Mutations in a minibinder against a 2'-5' RNA ligase family protein

The target was a 2'-5' RNA ligase family protein from Cyanophyceae, possibly a single domain of it.

Target sequence: MSQSSAPLVLTLKLDGHSFDRFNSLRQQHFPPERNFLPAHITLFHALPSQHERSICHTLQEVCSQTSVLPLIFPTLRCLGNGVAIEVESSELLQIHQDLAYRWKNWLTPQDRQRYRSHITIQNKVSPEQARQLYDRLLPEWQLQQGQGEGLLLWYYKGGPWELVQEFGFSQTNNANK

Starting binder sequence: SSEEIDALIDEAPEQGYFDFDGMDDAVEFLLREMDAFLRAGGRFTPRQQAWYEFFQFMRAVARRR

Predicted structure:
Amino acid sequence: MSQSSAPLVLTLKLDGHSFDRFNSLRQQHFPPERNFLPAHITLFHALPSQHERSICHTLQEVCSQTSVLPLIFPTLRCLGNGVAIEVESSELLQIHQDLAYRWKNWLTPQDRQRYRSHITIQNKVSPEQARQLYDRLLPEWQLQQGQGEGLLLWYYKGGPWELVQEFGFSQTNNANK
Amino acid sequence: SSEEIDALIDEAPEQGYFDFDGMDDAVEFLLREMDAFLRAGGRFTPRQQAWYEFFQFMRAVARRR
Repeated sequence: MSQSSAPLVLTLKLDGHSFDRFNSLRQQHFPPERNFLPAHITLFHALPSQHERSICHTLQEVCSQTSVLPLIFPTLRCLGNGVAIEVESSELLQIHQDLAYRWKNWLTPQDRQRYRSHITIQNKVSPEQARQLYDRLLPEWQLQQGQGEGLLLWYYKGGPWELVQEFGFSQTNNANK
Repeated sequence: SSEEIDALIDEAPEQGYFDFDGMDDAVEFLLREMDAFLRAGGRFTPRQQAWYEFFQFMRAVARRR
């Protein structure tokens, strides 16, 4: 009964190697007493839980027709109170645009903003600390590559998330069938 | 002022407030500023009202854990 009121979070599932790399950076640089989440790439922050069945149906449909996505991690971005990794993928942007269109009447103000995919490795620090980390990491940052393997749907609970369901992408290119 | 509220909302994504890692701080900070605006006799625009209601919802969700 009360479980259906929790908003839903949608994230991209990273390949294991990329996840290990970026989660390690997050563990190193995120204040440990405030670090309740692993490294993640968010698509939507607060989808309506009363439409969970419809959302899951749409996700199963979209993901079953989607191949594993190439991702590029070209650079860092300095946040006011932390640092994030920028994520580039035309395929991910296309999926986000399709879902945003399908769910347009359900989007919160946050989720209607321009989508800019990223992975936060530091937050909740002073602006000086954020600038310091950014300045240290950026010159040695090399373009990295990875893959998105699926989508993950979660209940938002104000702290750690609770997994609802994983929706895998195809491991092979299904563009012809 | 109303313009200050809009500026806080417009800059929040670039400041990391609307990342999940900063949402609890953003909710408390922005709601405090928005409540002060109302107590001073201000009126929200429709955009500000939507964000206000969203922040109130997210705070209620966080307090349930």

All structures and binding changes described here were computed, and none was measured.

The first mutant carried D21W and A50I. In the binder's loop, Asp21 had formed a salt bridge with target Arg26, lain against Phe30 and Asn123, and made a backbone hydrogen bond to Lys124. Binder Ala50, in helix 3, had grazed target Pro109. The predicted binding call was a loss. The mutant could not be placed reliably, perhaps because a bulky indole had replaced a paired charge.

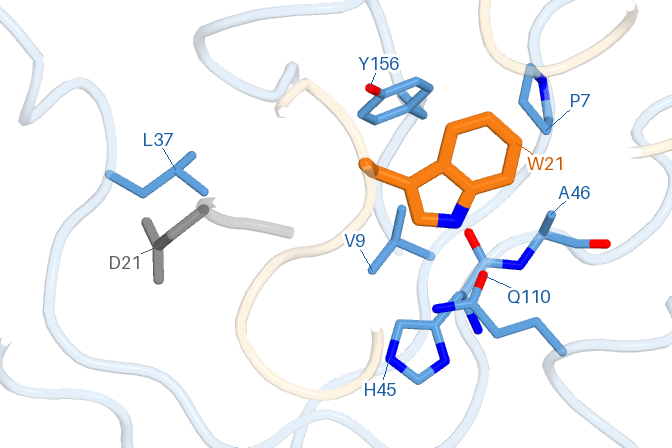
D21W laid onto the earlier pose, with the old side chain gray, the new one orange and target residues, including Leu37 and His45, blue. In every panel, a dashed line is a polar contact in that particular model; the description keeps to bonds found in a majority of the models.

F18Y and D21S both changed the loop. Binder Phe18 had rested on target Gln110 and made a backbone hydrogen bond to it, while binder Asp21 had paired with target Arg26. With both introduced, predicted affinity fell. No dependable complex emerged, though serine's lack of charge was a plausible cause.

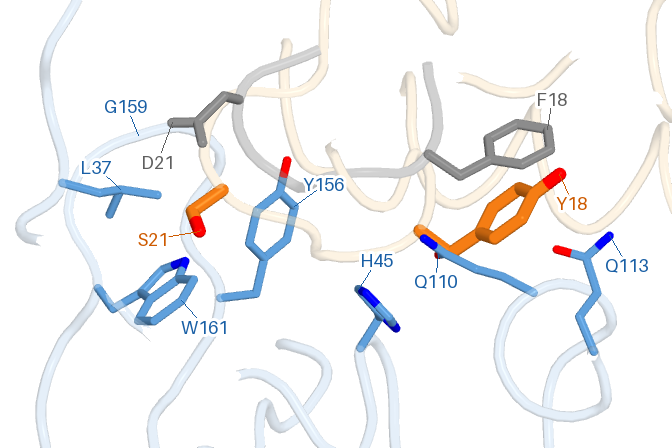
F18Y and D21S laid onto the earlier pose, with target Leu37, Gln110 and Gln113.

D21P took away the carboxylate facing target Arg26, and A62L enlarged a helix 3 residue that had no lasting target contact. Applied to the starting design, the pair was predicted to disfavor binding. The binding mode was uncertain; proline may have distorted the loop as well as removing its link to the arginine.

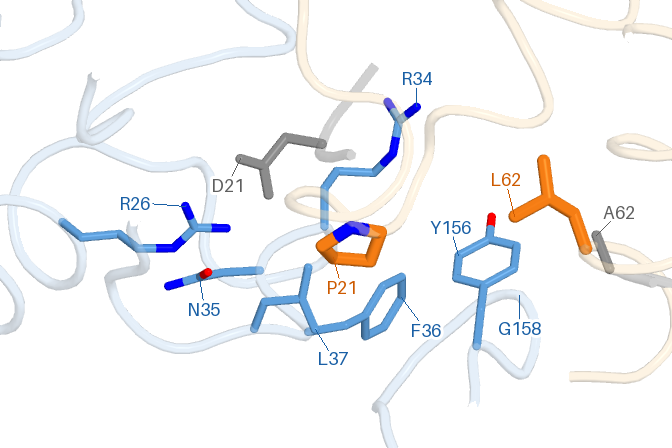
D21P and A62L laid onto the earlier pose, with target Arg26, Leu37 and Tyr156.

A50Y put an aromatic ring where alanine had brushed target Pro109. The computed call was a loss, so the starting design stayed in place. Tyrosine may have been too large here, but there was no trustworthy structure to confirm that.

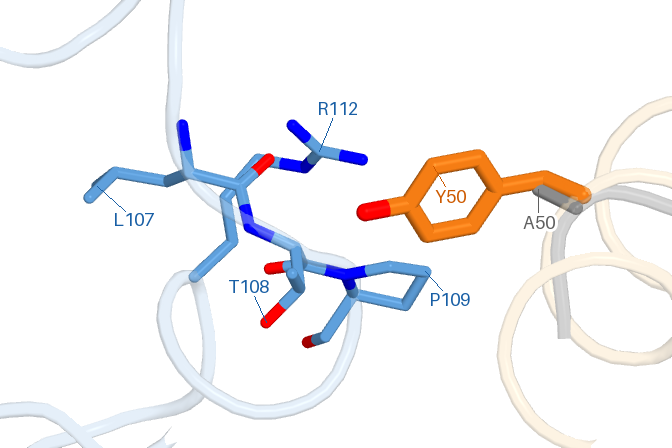
A50Y laid onto the earlier pose, with target Pro109 and Arg112.

F54Y added a hydroxyl to a helix 3 ring that had lain across target Thr108, Pro109 and Gln110. Predicted affinity rose sharply, and this became the best design so far. Binder Tyr54 kept that packing and added a hydrogen bond to target Gln110. The ring probably held the hydroxyl ready for its polar partner at little cost.

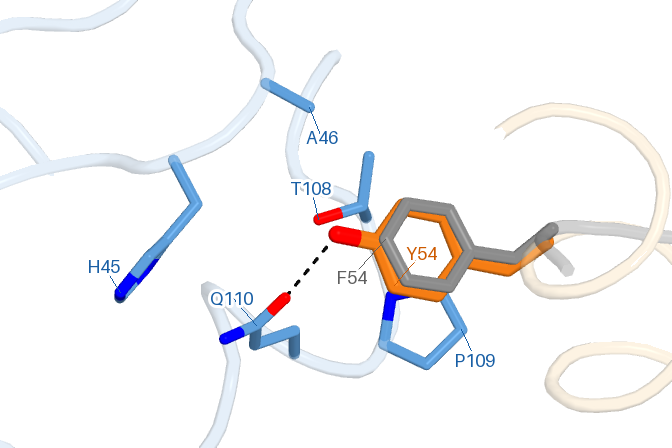
F54Y with target Thr108, Pro109 and Gln110.

G22Q gave a side chain to a loop glycine that had only skimmed target Asn123 and Lys124. Applied to the best design so far, it disfavored binding in the model. Binder Gln22 reached target Arg34, Phe36 and Lys124 and hydrogen-bonded backbone to backbone with Gly158, but binder Asp19 lost its hydrogen bond to target His118. Glycine's flexibility may have helped seat the loop.

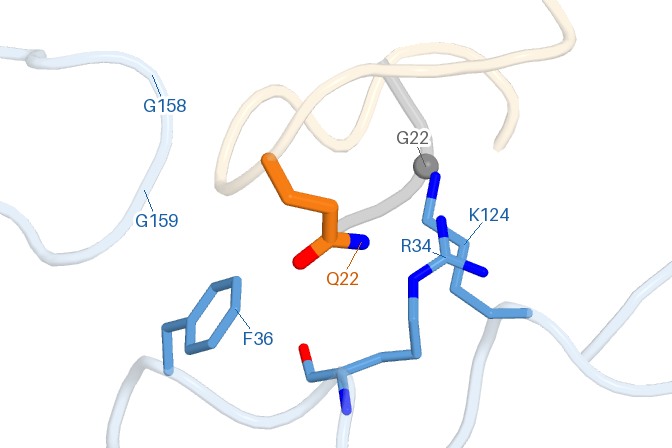
G22Q, with the old binder laid onto the new pose, beside target Arg34, Phe36 and Lys124.

F20L replaced a loop ring that had nestled among target Val9, His45, Tyr156 and Trp161. The predicted call was essentially no change, and the mutation was not kept. Leucine touched the same residues, suggesting that this largely aromatic pocket needed hydrophobic bulk more than a ring.

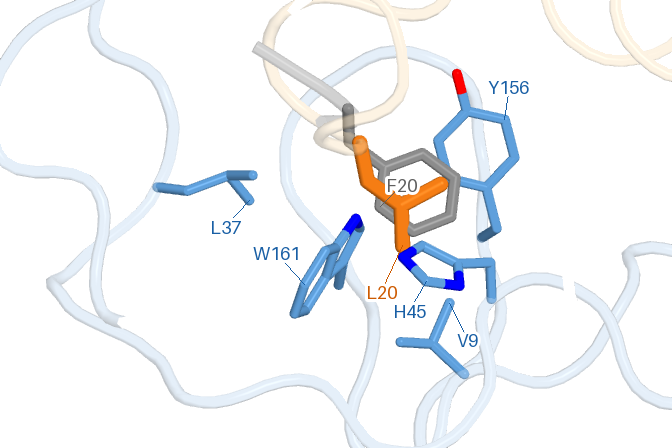
F20L with target Val9, His45, Tyr156 and Trp161.

F18L and A62I came together. Binder Phe18 had leaned on target Gln110, and binder Ala62 had scarcely reached target Tyr156 and Gly158. Modelled affinity rose greatly, and both were carried forward. Binder Leu18 preserved the packing and backbone hydrogen bond, while Ile62 now settled against target Tyr156 and Gly158. Isoleucine may have filled a gap beside the tyrosine, but neither mutation was tested alone.

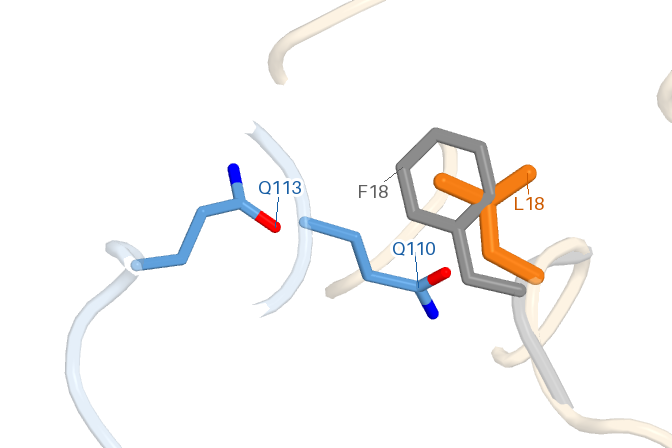
F18L with target Gln110 and Gln113.

V61N and R64Y altered the end of helix 3. Binder Val61 had sat against target Pro7, Tyr156 and Lys157, and binder Arg64 had lightly touched target Ser5. The pair was predicted to disfavor binding. The asparagine lost target Lys157, and the tyrosine found no stable partner. An amide probably suited this mostly nonpolar patch poorly, though either mutation could have been responsible.

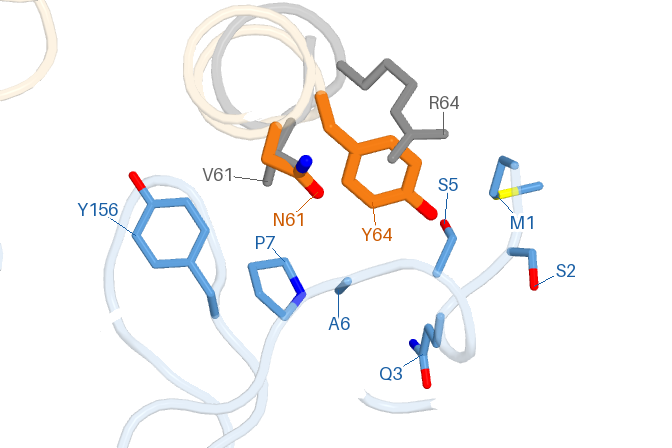
V61N and R64Y with target Ser5, Pro7 and Tyr156.

The next mutant carried D25W and F57I. Binder Asp25, in helix 2, had formed salt bridges with target Arg34 and Lys124, and binder Phe57 had covered target Pro7. The computed call was a loss. Tryptophan lay against both basic residues without pairing their charges, and isoleucine fell short of the proline; either could explain the result. Elsewhere, binder Asp21 gained a backbone hydrogen bond to target Lys124, and binder Tyr17 left target Gly80.

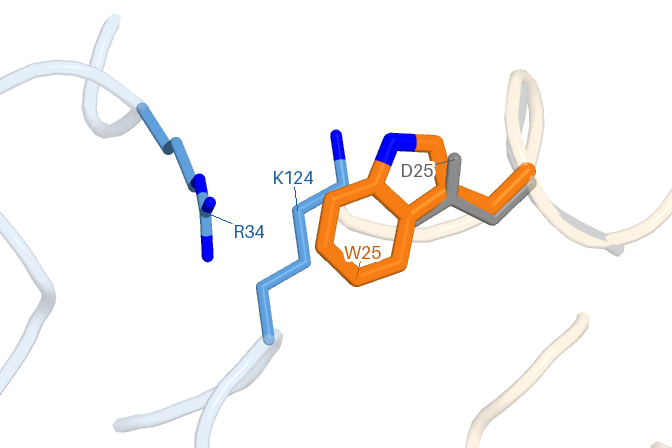
D25W with target Arg34 and Lys124.

P13L changed a helix 1 proline that had rested on target Gln113, and R47E reversed a helix 3 charge with no persistent target contact. With both introduced, predicted affinity rose, giving a new best design so far. Binder Leu13 still met target Gln113, and binder Glu47 stayed out of steady contact. Binder Leu18 lost its packing against target Gln110, and binder Asp19 its hydrogen bond to target Thr120. The contacts did not explain the gain, although leucine generally suits a helix better than proline.

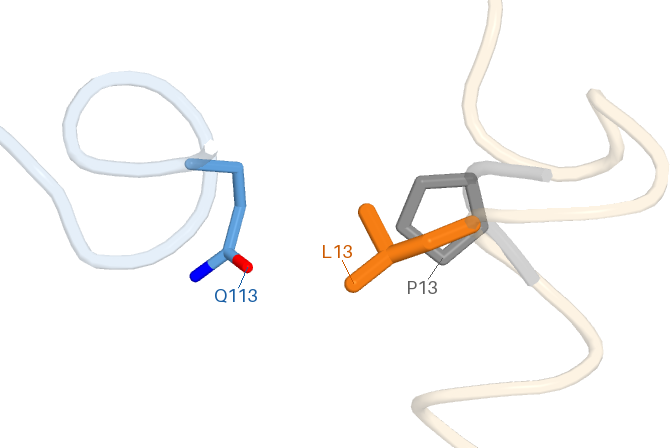
P13L with target Gln113.

F20S and D21L replaced the ring in the target's Val9 pocket and the acid paired with target Arg26. Applied to the best design so far, they disfavored modelled binding. The serine hydrogen-bonded to target His40 but kept only Trp161 of the pocket. The leucine spread over target Phe30, Asn35, Phe36 and Leu37. These and other new contacts apparently could not repay an emptied pocket and a missing salt bridge.

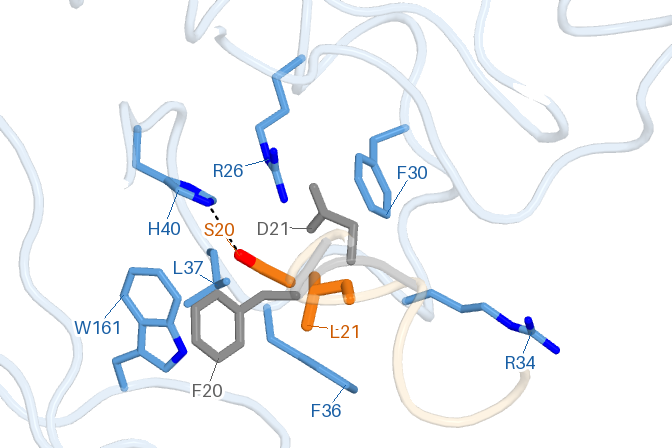
F20S and D21L with target Arg26, Phe30, His40 and Trp161.

D21S was then made alone, where aspartate had bridged to target Arg26 and touched Phe30 and Asn123. The predicted call was a loss. Serine made only glancing contacts, binder Phe20 slipped from target Val9 and His45, and binder Asp19 traded target His118 for Asn123. The salt bridge therefore seemed to position the neighboring loop residues too.

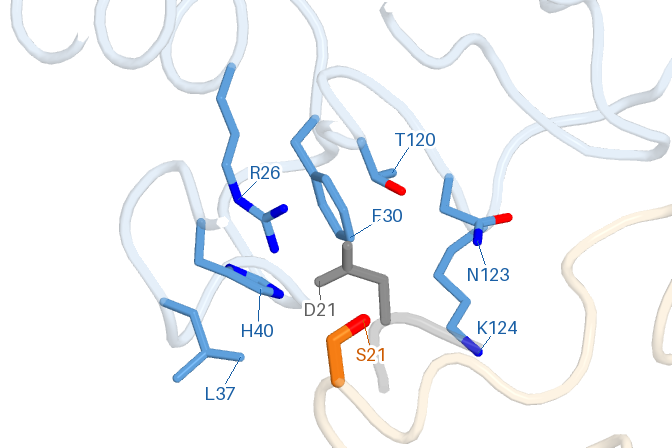
D21S with target Arg26, Phe30 and Asn123.

V61T swapped a methyl for a hydroxyl on the valine facing target Pro7, Tyr156 and Lys157. Computed affinity held roughly steady, and valine was retained. Threonine lost target Pro7 but kept the others, while binder Asp19 regained its hydrogen bond to target Thr120. The similar branched shape probably made the added polarity tolerable.

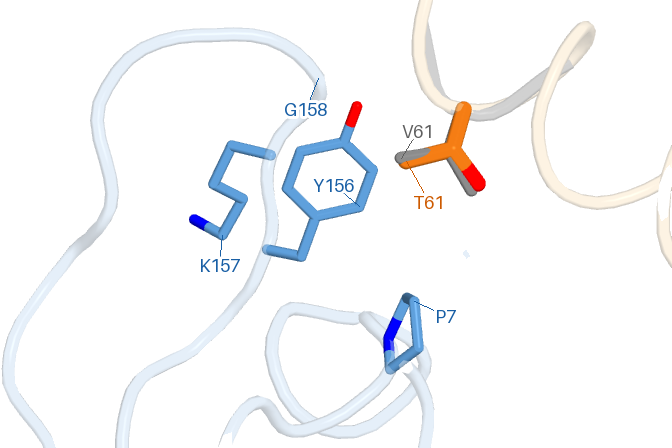
V61T with target Pro7, Tyr156 and Lys157.

L18F was combined with F20Y. Binder Leu18 had made a backbone hydrogen bond to target Gln110, and binder Phe20 had filled the pocket beside target His45. The pair was predicted to disfavor binding. Both sets of contacts survived, and hydrogen bonds appeared from binder Tyr20 to the target's His45 backbone and from binder Asp19 to target Thr120. The contacts thus left the loss unexplained; burying a hydroxyl or giving up the leucine may have been costly.

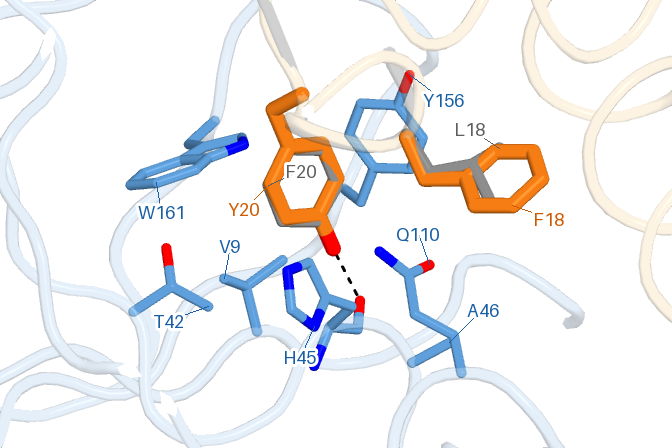
L18F and F20Y with target His45, Gln110, Tyr156 and Trp161.

A50T enlarged the alanine that had grazed target Pro109 and Arg112. The modelled call was about no change, and it was not kept. Threonine sat more fully against target Pro109. Taken with A50Y, this suggested room for a small side chain but little reward for filling it.

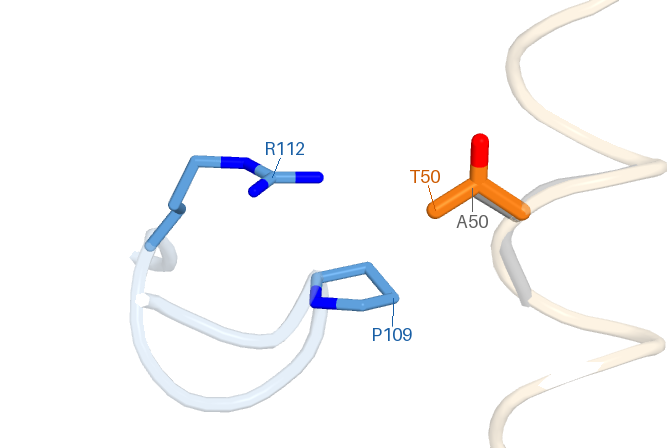
A50T with target Pro109 and Arg112.

D24W and Y54T were made together. Binder Asp24 had formed a salt bridge with target Lys124, and binder Tyr54 had covered target Thr108, Pro109 and Gln110, hydrogen-bonding to the glutamine. Predicted affinity fell steeply. No reliable complex was obtained. Losing both a charge pair and the tyrosine's contacts was the likely cause, though their shares could not be separated.

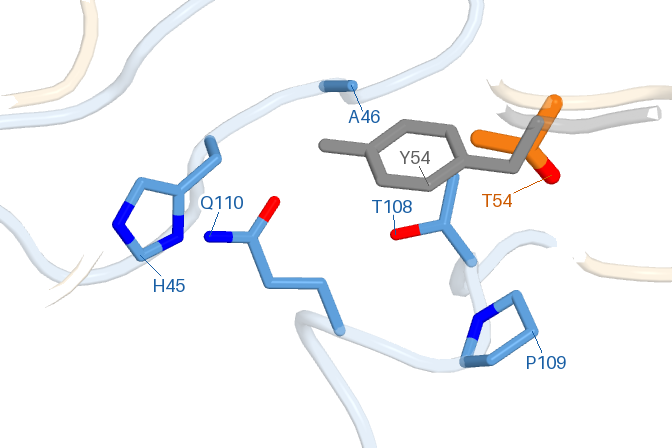
Y54T with target Thr108, Pro109 and Gln110.

The best design overall carried P13L, F18L, R47E, F54Y and A62I. It was predicted to bind far better than the start, with a confidently modelled interface.

Final binder sequence: SSEEIDALIDEALEQGYLDFDGMDDAVEFLLREMDAFLRAGGRFTPEQQAWYEYFQFMRAVIRRR

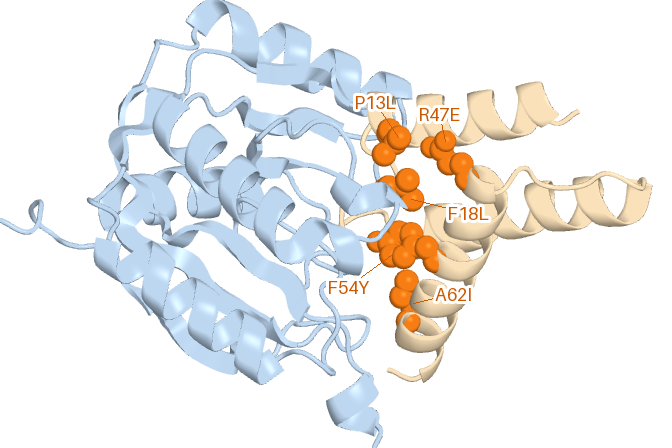
The final complex, with the target pale blue, the binder pale orange and side chains that differ from the start as orange spheres.

The predictions favored a binder with an acidic loop and second helix, and a largely hydrophobic face on its third helix. The clearest single preferences were tyrosine at binder position 54, packing and hydrogen-bonding at target Gln110, and aspartate at position 21, opposite target Arg26. Position 20 called for a hydrophobic side chain, phenylalanine or leucine, in the pocket of target Val9, His45, Tyr156 and Trp161. Position 61 suited a small branched residue, valine or threonine, against target Tyr156.

Other binder preferences rested on paired mutations only: Leu18 with Ile62, Leu13 with Glu47, Phe57 on target Pro7, and acids at binder positions 24 and 25 facing the basic patch of target Lys124 and Arg34. The predictions argued against replacing the binder's Asp21, putting glutamine at position 22 or tyrosine at 50, and, less directly, putting serine or tyrosine at 20 or trading salt bridges for hydrophobic bulk.